Mutating a nanobody against a bacterial YlxR family protein

The starting design is a 119-residue nanobody that sits against one helix of a bacterial YlxR family protein, the loop leading into that helix, and the protein's C-terminal end. The structures and binding outcomes described here are all computed predictions, not experimental measurements.

Target sequence: MAKARRTPVRTCVACRQEAGKGELIRLVRTRDGAVTLDRTGRASGRGAYVHADGACLEVARKKRSIERALRAGMPPELWSEIGA

Starting nanobody: QVQLVESGGGLVQPGGSLRLSCAASGSITDLDLMGWYRQAPGEQRESVASMGEDGMIVYADSVKGRFTISRDNAKNTVALQMNSLKPEDTAVYYCHALSFAGDGPRNYWGQGTQVTVSS

Structure prediction before any mutation:
């Protein structure tokens, strides 16, 4: 029995809590295997999500949560881009 | 066991500046991240700025270009220089630290210092 759809949610890779897509930063692996920051949310590819929160970002960085989720390397400079 | 003590809050006019400081003490091994959160009345606590032991910095979009975080790893202190302050920056500011030591991660919080930006 289907009910009305809820706002789309995603899970933060760092804290493992669900949040609305607008509350999370999206990183995407493109066809070329590169990982990029998807500021629009519309980029094609597999996405991984993390809170725009210093603690979540540090956990994700230290535990390599984005790399594991996307099965791809995370360019070090991308962390600076997220923080800038 | 880590204790965080903030200082430097106060009342300032719009456009003014304040510098917050925080010192960690206690049984300190490695503080992987130090930074600042803030909470205004009726709002959720939000990340403002953070800095890893290796120098990686993250700012909230709302403070970029106005706030500068700095850290002295030898003294286990973190500071936040807040320039061009706006009434929207009014909040209790909390020092935060994160450690992966032991069976981490563990979060530590200060008691908070009030920052009020008002005419």
């Amino acid at each position: 029995m289907a009910k009305a759809r809820r706002t789309p949610v995603r899970t933060c890779v760092a804290c493992r809590q669900e949040a609305g897509k607008g509350e999370l930063i999206r990183l995407v692996r493109t066809r070329d295997g590169a990982v990029t920051l998807d500021r629009t949310g519309r980029a094609s590819g597999r996405g991984a999500y993390v809170h725009a929160d210093g603690a979540c970002l540090e956990v994700a960085r230290k535990k390599r949560s984005i790399e594991r989720a996307l099965r791809a390397g995370m360019p070090p400079e991308l962390w600076s881009e997220i923080g800038a | 066991q880590v204790q965080l003590v903030e200082s430097g809050g106060g009342l300032v006019q719009p456009g003014g500046s304040l510098r917050l400081s925080c010192a960690a003490s206690g049984s300190i091994t490695d503080l992987d991240l130090m930074g600042w959160y803030r909470q205004a009345p009726g709002e959720q606590r939000e990340s403002v700025a953070s800095m890893g032991e290796d120098g990686m910095i993250v700012y909230a979009d709302s403070v970029k270009g106005r706030f500068t975080i700095s850290r002295d790893n030898a003294k286990n202190t973190v500071a936040l220089q807040m320039n061009s302050l706006k009434p929207e920056d009014t909040a209790v500011y909390y020092c935060h630290a994160l450690s992966f030591a032991g069976d981490g991660p563990r979060n530590y919080w200060g008691q908070g210092t009030q920052v009020t930006v008002s005419s």

Residues are numbered sequentially along each chain, without an antibody numbering scheme. The nanobody's framework meets the start of the target helix, where its Tyr37 and Ser47 lie against the target's Asp53 and hydrogen-bond to the nearby backbone. Along the helix, the nanobody's Leu33 and Leu98 rest on the target's Glu58, Phe100 covers the target's Val59, Lys62 and Lys63, and Asp32 forms a salt bridge with that same Lys62. CDR2 reaches the target's Leu57, Arg61 and C-terminal residues.

Every mutation is in the nanobody. Each mutant is made from, and compared with, the baseline, meaning the best design so far.

1. What happens on changing Gly52 to Ser? This CDR2 glycine has no consistent contact with the target. The modelled interaction gets weaker, and the baseline stays. The serine only grazes the target's Arg61, and the nanobody sits in a different pose. Glycine may allow a backbone shape or a close approach that even a small side chain disturbs.

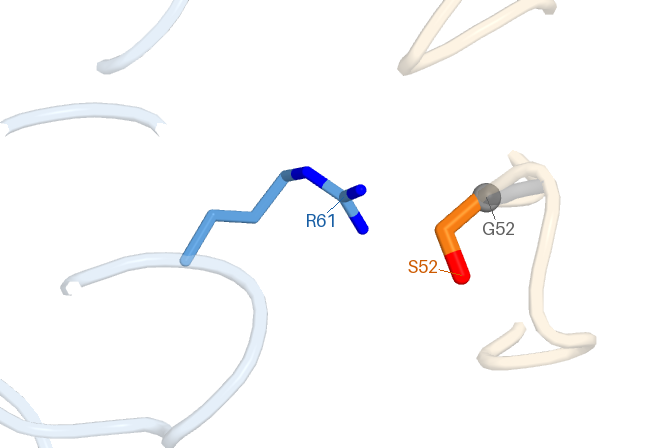
Gly52 to Ser near the target's Arg61, with the old binder laid onto the new pose; in close-ups the old side chain is gray, the new one orange and target residues blue. These views use one predicted model apiece and draw its polar contacts as dashes; the description keeps to bonds found in a majority of the models.

2. How does the design respond to Gly104 to Pro? This glycine, in CDR3, also makes no lasting target contact. The mutant is predicted to bind more tightly and becomes the baseline. The proline makes no lasting contact either, so contacts do not explain the gain. Its ring restricts the backbone and may help hold CDR3 in a useful shape.

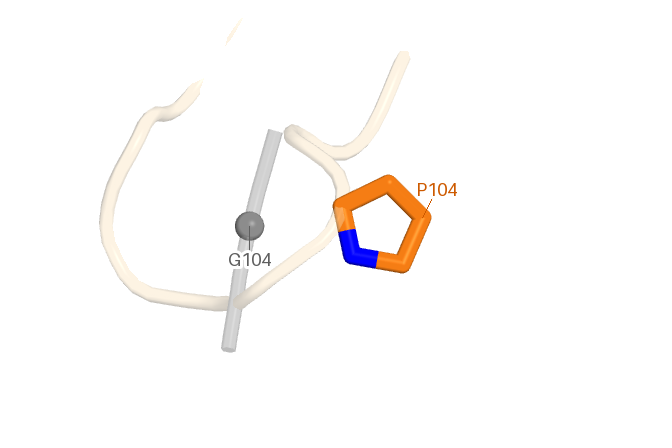
Gly104 to Pro, with no target residue close enough to be drawn.

3. What does Leu98 to Trp do? The leucine, in CDR3, lies against the target's Glu58. The modelled interface deteriorates sharply, and the mutation is dropped. No reliable pose emerges, so there are no new contacts to read. The large, rigid indole probably does not fit where leucine meets the helix.

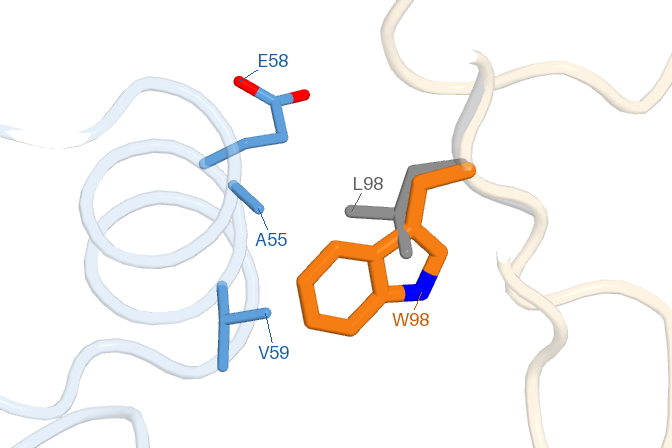
Leu98 to Trp, laid onto the earlier design's pose, with the target's Ala55, Glu58 and Val59.

4. What follows from Asp54 to Ser? This CDR2 aspartate forms a salt bridge with the target's Arg61. Predicted binding is much weaker, so the aspartate stays. Serine only brushes Arg61, and the nanobody's Tyr37 loses its hold on the target's Asp53 and Ala55. The nanobody's Asp32 regains a bridge to the target's Lys62, and Leu33 and Val58 pick up the target's Gly54, but these do not compensate. The charge pair seems to help seat the whole nanobody.

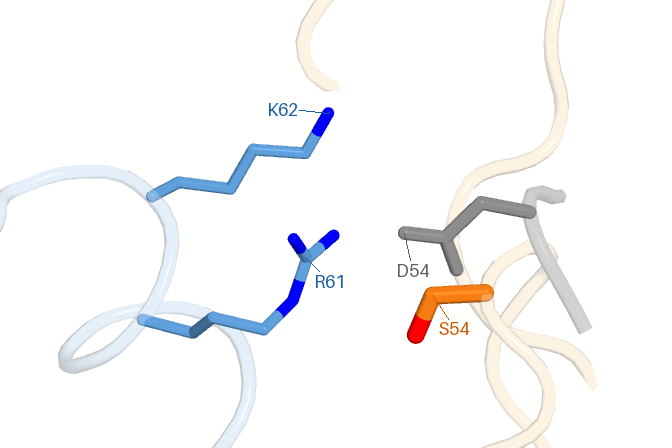
Asp54 to Ser, with the target's Arg61 and Lys62.

5. How does Leu98 to Arg fare? The mutation puts a positive charge where leucine rests on the target's negative Glu58. The modelled interaction gets much weaker, and leucine is retained. The complex has no trustworthy pose. An opposite charge nearby does not guarantee a salt bridge, and the long, polar arginine may be hard to accommodate in a spot suited to compact nonpolar packing.

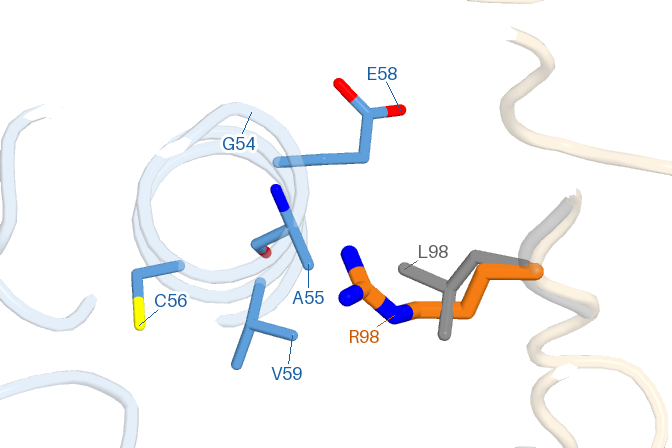
Leu98 to Arg, laid onto the earlier design's pose, with the target's Gly54, Ala55, Glu58 and Val59 among the residues drawn.

6. What is the effect of His96 to Phe? The histidine, at the base of CDR3, makes only glancing contact with the target's Ala55. This mutant is predicted to bind far more weakly and is set aside. It settles into no dependable pose, and so slight an original contact hardly explains that. Histidine's smaller ring or its polar nitrogens may support the nanobody's own binding surface.

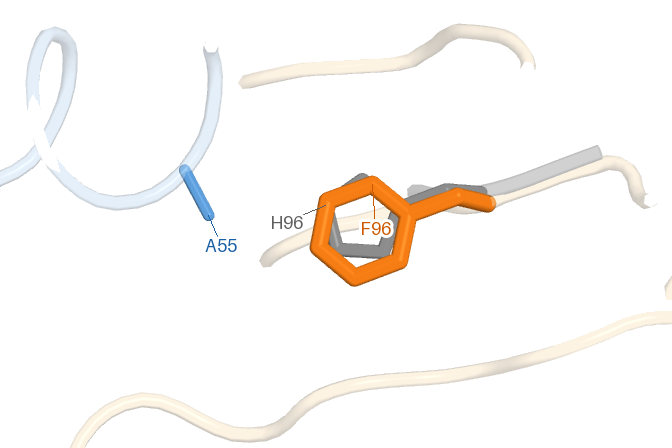
His96 to Phe, with the target's Ala55.

7. What comes of Met56 to Tyr? The methionine, in CDR2, lies against the target's Arg61, Trp79 and Ser80. The modelled interface improves, and Tyr56 joins Pro104 in the baseline. The tyrosine packs against the target's Arg61, Trp79 and Gly83 and hydrogen-bonds to the backbone of the last two. The nanobody's Asp54 gains a salt bridge with the target's Lys62, though it also comes close to the like-charged Glu58, and the nanobody's Val58 loses touch with Gly83. Tyrosine probably suits this site because its ring preserves the packing while its hydroxyl can bond to exposed backbone.

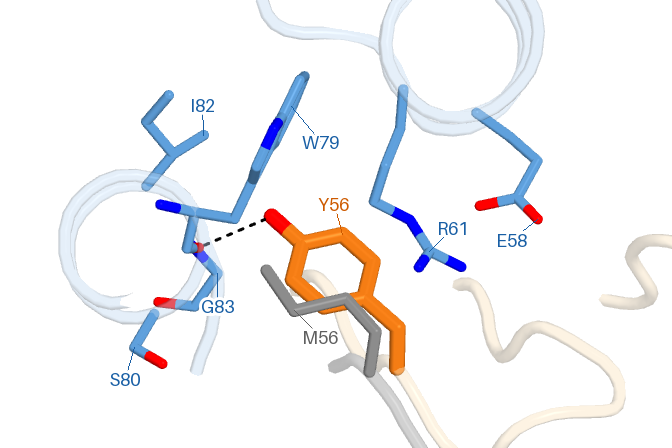
Met56 to Tyr, with the target's Glu58, Arg61, Trp79, Ser80, Ile82 and Gly83.

8. Where does Leu98 to Asn lead? In the current baseline, the leucine lightly touches the target's Ala55, Glu58 and Val59. The modelled interaction becomes much weaker, and the baseline is unchanged. Again no pose can be assigned with confidence. Asparagine is close to leucine in size but polar, so excess bulk cannot account for every loss here. Nonpolar character appears to matter too.

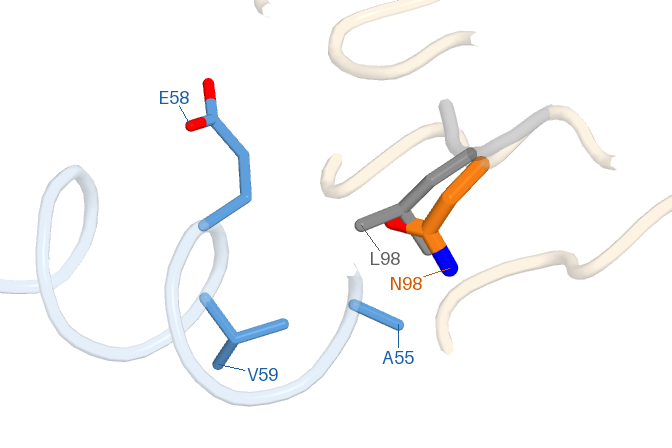
Leu98 to Asn, laid onto the earlier design's pose, with the target's Ala55, Glu58 and Val59.

9. What does the interface make of Asp54 to Glu? The aspartate now bridges the target's Arg61 and Lys62 while sitting near its Glu58. The modelled interface deteriorates markedly, so the mutation is not kept. Glutamate pairs with Arg61 alone. The nanobody's Asp32 takes up Lys62 and Leu33 gains the target's Ala55, but Tyr37 loses its hydrogen bond to Ala55 and Phe100 leaves the target's Lys63. Since the charge is the same, the extra methylene is the likely cause, placing the carboxylate differently and shifting other contacts.

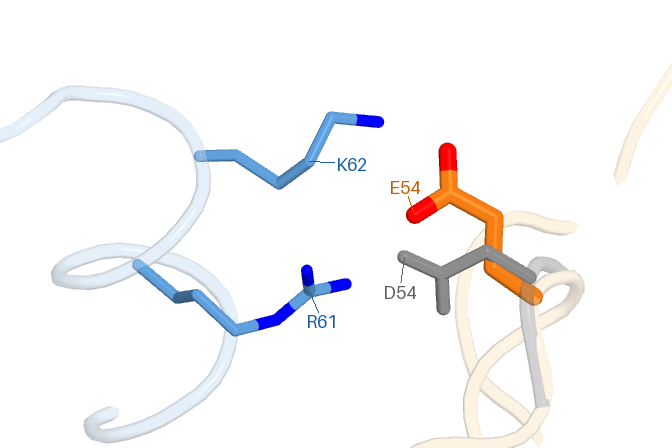
Asp54 to Glu, with the target's Arg61 and Lys62.

10. What happens with Tyr56 to Lys? The tyrosine rests on the target's Arg61, Trp79 and Gly83, with hydrogen bonds to the backbone of the latter two. The mutant is predicted to bind much more weakly, and tyrosine stays. No convincing pose is found. Lysine has length but lacks a broad packing face, and its positive charge is probably unwelcome beside Arg61.

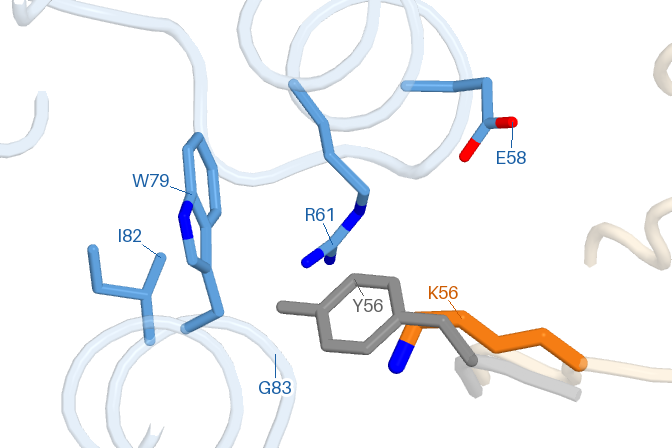
Tyr56 to Lys, with the target's Glu58, Arg61, Trp79, Ile82 and Gly83.

11. And what about Tyr56 to Ser? This exchanges the same tyrosine, with its packing and backbone bonds around the target's Trp79, for a small residue that also has a hydroxyl. The modelled interaction gets far weaker, and the baseline holds. The pose is again uncertain. Serine is presumably too short to fill the space or reach that backbone. Even methionine, with no hydroxyl, supports a pose, which suggests that packing is the first requirement here.

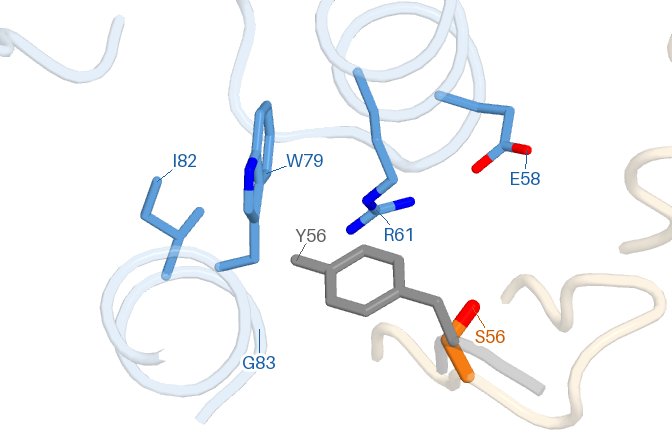
Tyr56 to Ser, with the target's Glu58, Arg61, Trp79, Ile82 and Gly83.

12. What results from Val58 to Tyr? This CDR2 valine packs only against the target's Leu57. The modelled interaction gets stronger, and the mutant becomes the baseline, carrying Tyr56, Tyr58 and Pro104. The new tyrosine keeps Leu57, spreads across the target's Ala52, Asp53, Gly54 and Gly83, and hydrogen-bonds to the backbone of Ala52. The nanobody's Phe100 loses the target's Lys63. The small target residues here leave backbone accessible, and a flat ring with a polar tip probably uses that surface better than valine can.

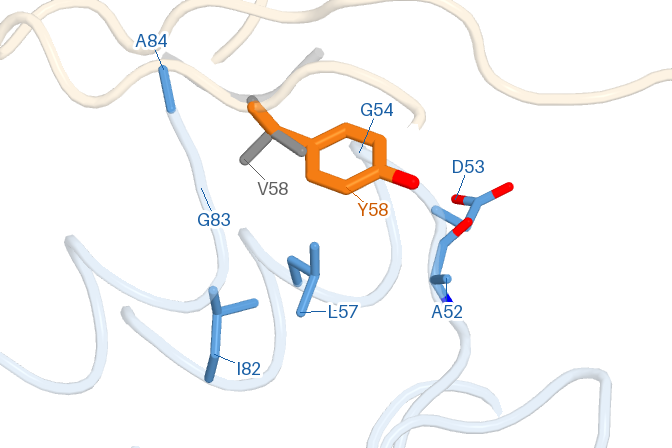
Val58 to Tyr, with the target's Ala52, Asp53, Gly54, Leu57, Ile82, Gly83 and Ala84.

13. What does Tyr59 to Phe change? This CDR2 tyrosine just skims the target's terminal Ala84. Predicted binding is essentially unchanged, and the baseline keeps tyrosine. Phenylalanine makes a similarly faint contact, with the target's Gly83. The hydroxyl at this peripheral position appears to contribute little.

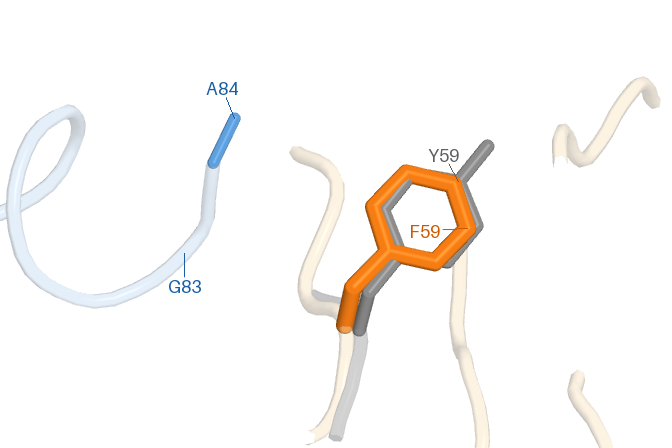
Tyr59 to Phe, with the target's Gly83 and Ala84.

14. How does Ser50 to Tyr turn out? The serine, at the start of CDR2, is in light contact with the target's Gly54. The modelled interface deteriorates severely, and serine is kept. The mutant has no credible pose. A light contact need not mean spare room, and a ring here may collide with the start of the target helix or crowd the nanobody's own side chains.

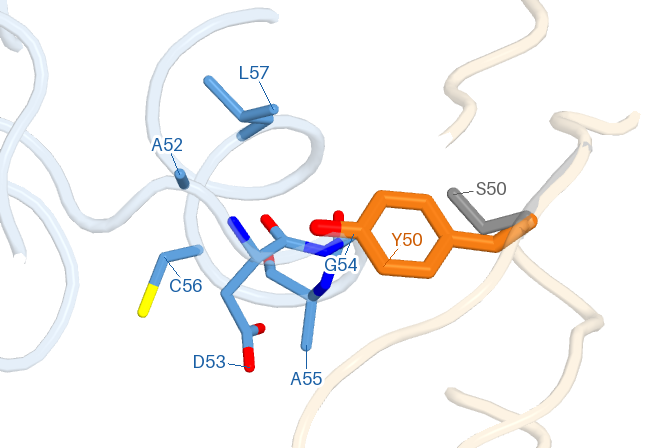
Ser50 to Tyr, laid onto the earlier design's pose, with the target's Ala52 through Leu57.

15. What is the result of Leu98 to Phe? The leucine lies on the target's Glu58 in this baseline. The mutant is predicted to bind more weakly and is not carried forward. Phenylalanine finds no stable target contact, and the nanobody's Tyr37 loses its hydrogen bond to the backbone of the target's Ala55. The setback is smaller than those with tryptophan, arginine or asparagine, though they were made on earlier baselines. Together they suggest that this site needs both leucine's nonpolar character and its compact, branched shape.

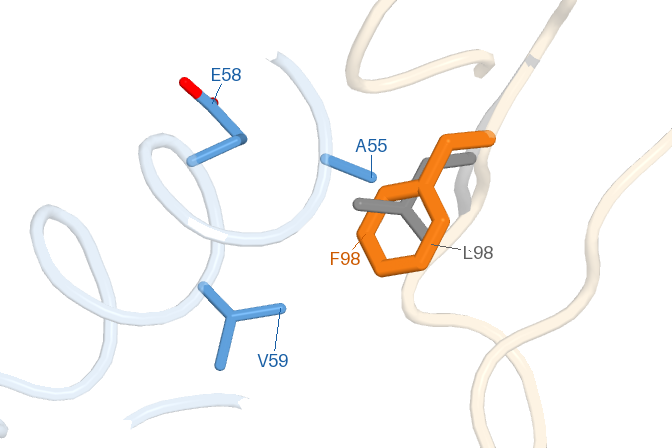
Leu98 to Phe, with the target's Ala55, Glu58 and Val59.

16. What does Asp54 to Gly do? The aspartate still pairs with the target's Arg61 and Lys62, close to its Glu58. The modelled interaction gets much weaker, and the aspartate remains. No well-defined pose survives. Removing the side chain would relieve any repulsion from Glu58, but it forfeits both salt bridges and may loosen the loop. With the serine and glutamate results, this points to a need for negative charge at aspartate's reach.

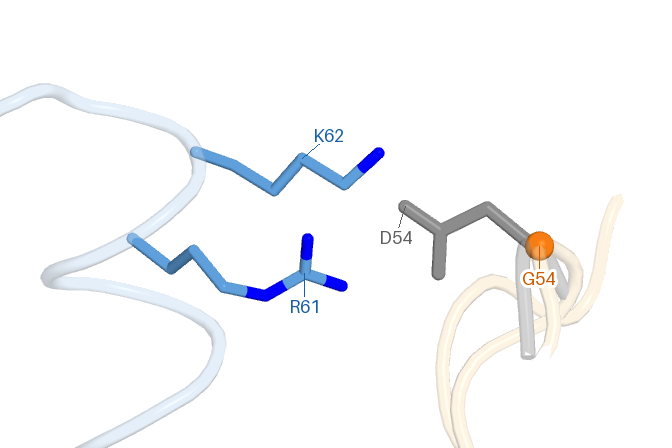
Asp54 to Gly, laid onto the earlier design's pose, with the target's Arg61 and Lys62.

The best design overall is mutant 12, which combines Gly104 to Pro, Met56 to Tyr and Val58 to Tyr. It is predicted to bind much more tightly than the starting nanobody, and its interface is modelled with confidence.

Final nanobody: QVQLVESGGGLVQPGGSLRLSCAASGSITDLDLMGWYRQAPGEQRESVASMGEDGYIYYADSVKGRFTISRDNAKNTVALQMNSLKPEDTAVYYCHALSFAGDPPRNYWGQGTQVTVSS

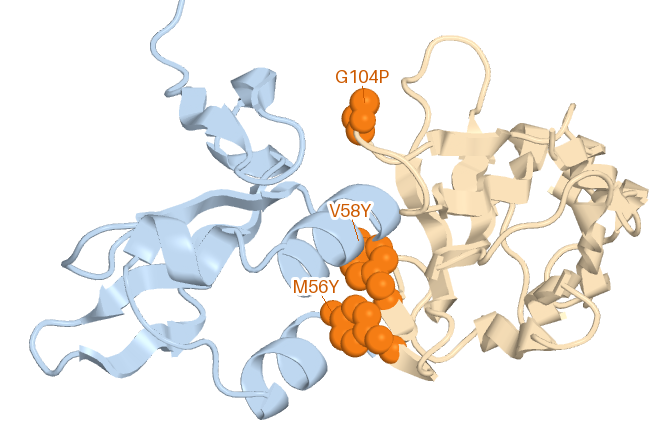
The whole final complex, with the target pale blue, the binder pale orange and the side chains that differ from the start as orange spheres.

The predictions favor a binder that covers the target helix from Gly54 to Lys62 and bonds to the exposed backbone on either side. In CDR2, they favor tyrosine at nanobody position 56, against the target's Arg61 and Trp79, and at position 58, across the target's Ala52 to Leu57 and Gly83. Both supply a ring for packing and a hydroxyl for backbone hydrogen bonds. Position 54 calls for aspartate's short acidic side chain facing the target's Arg61 and Lys62, and position 98 for a compact, nonpolar leucine on the target's Glu58. Proline is favored at position 104, apparently for its effect on the loop.

The nanobody's Tyr37 and Ser47 anchor the region around the target's Asp53, while Leu33 and Phe100 add packing along the helix, although none of these is tested by mutation. Position 59 accepts either tyrosine or phenylalanine. The predictions argue against a bulky ring at position 50, serine in place of Gly52, phenylalanine in place of His96, a neutral or longer residue at 54, a small or positive residue at 56, and an aromatic, polar or charged residue at 98.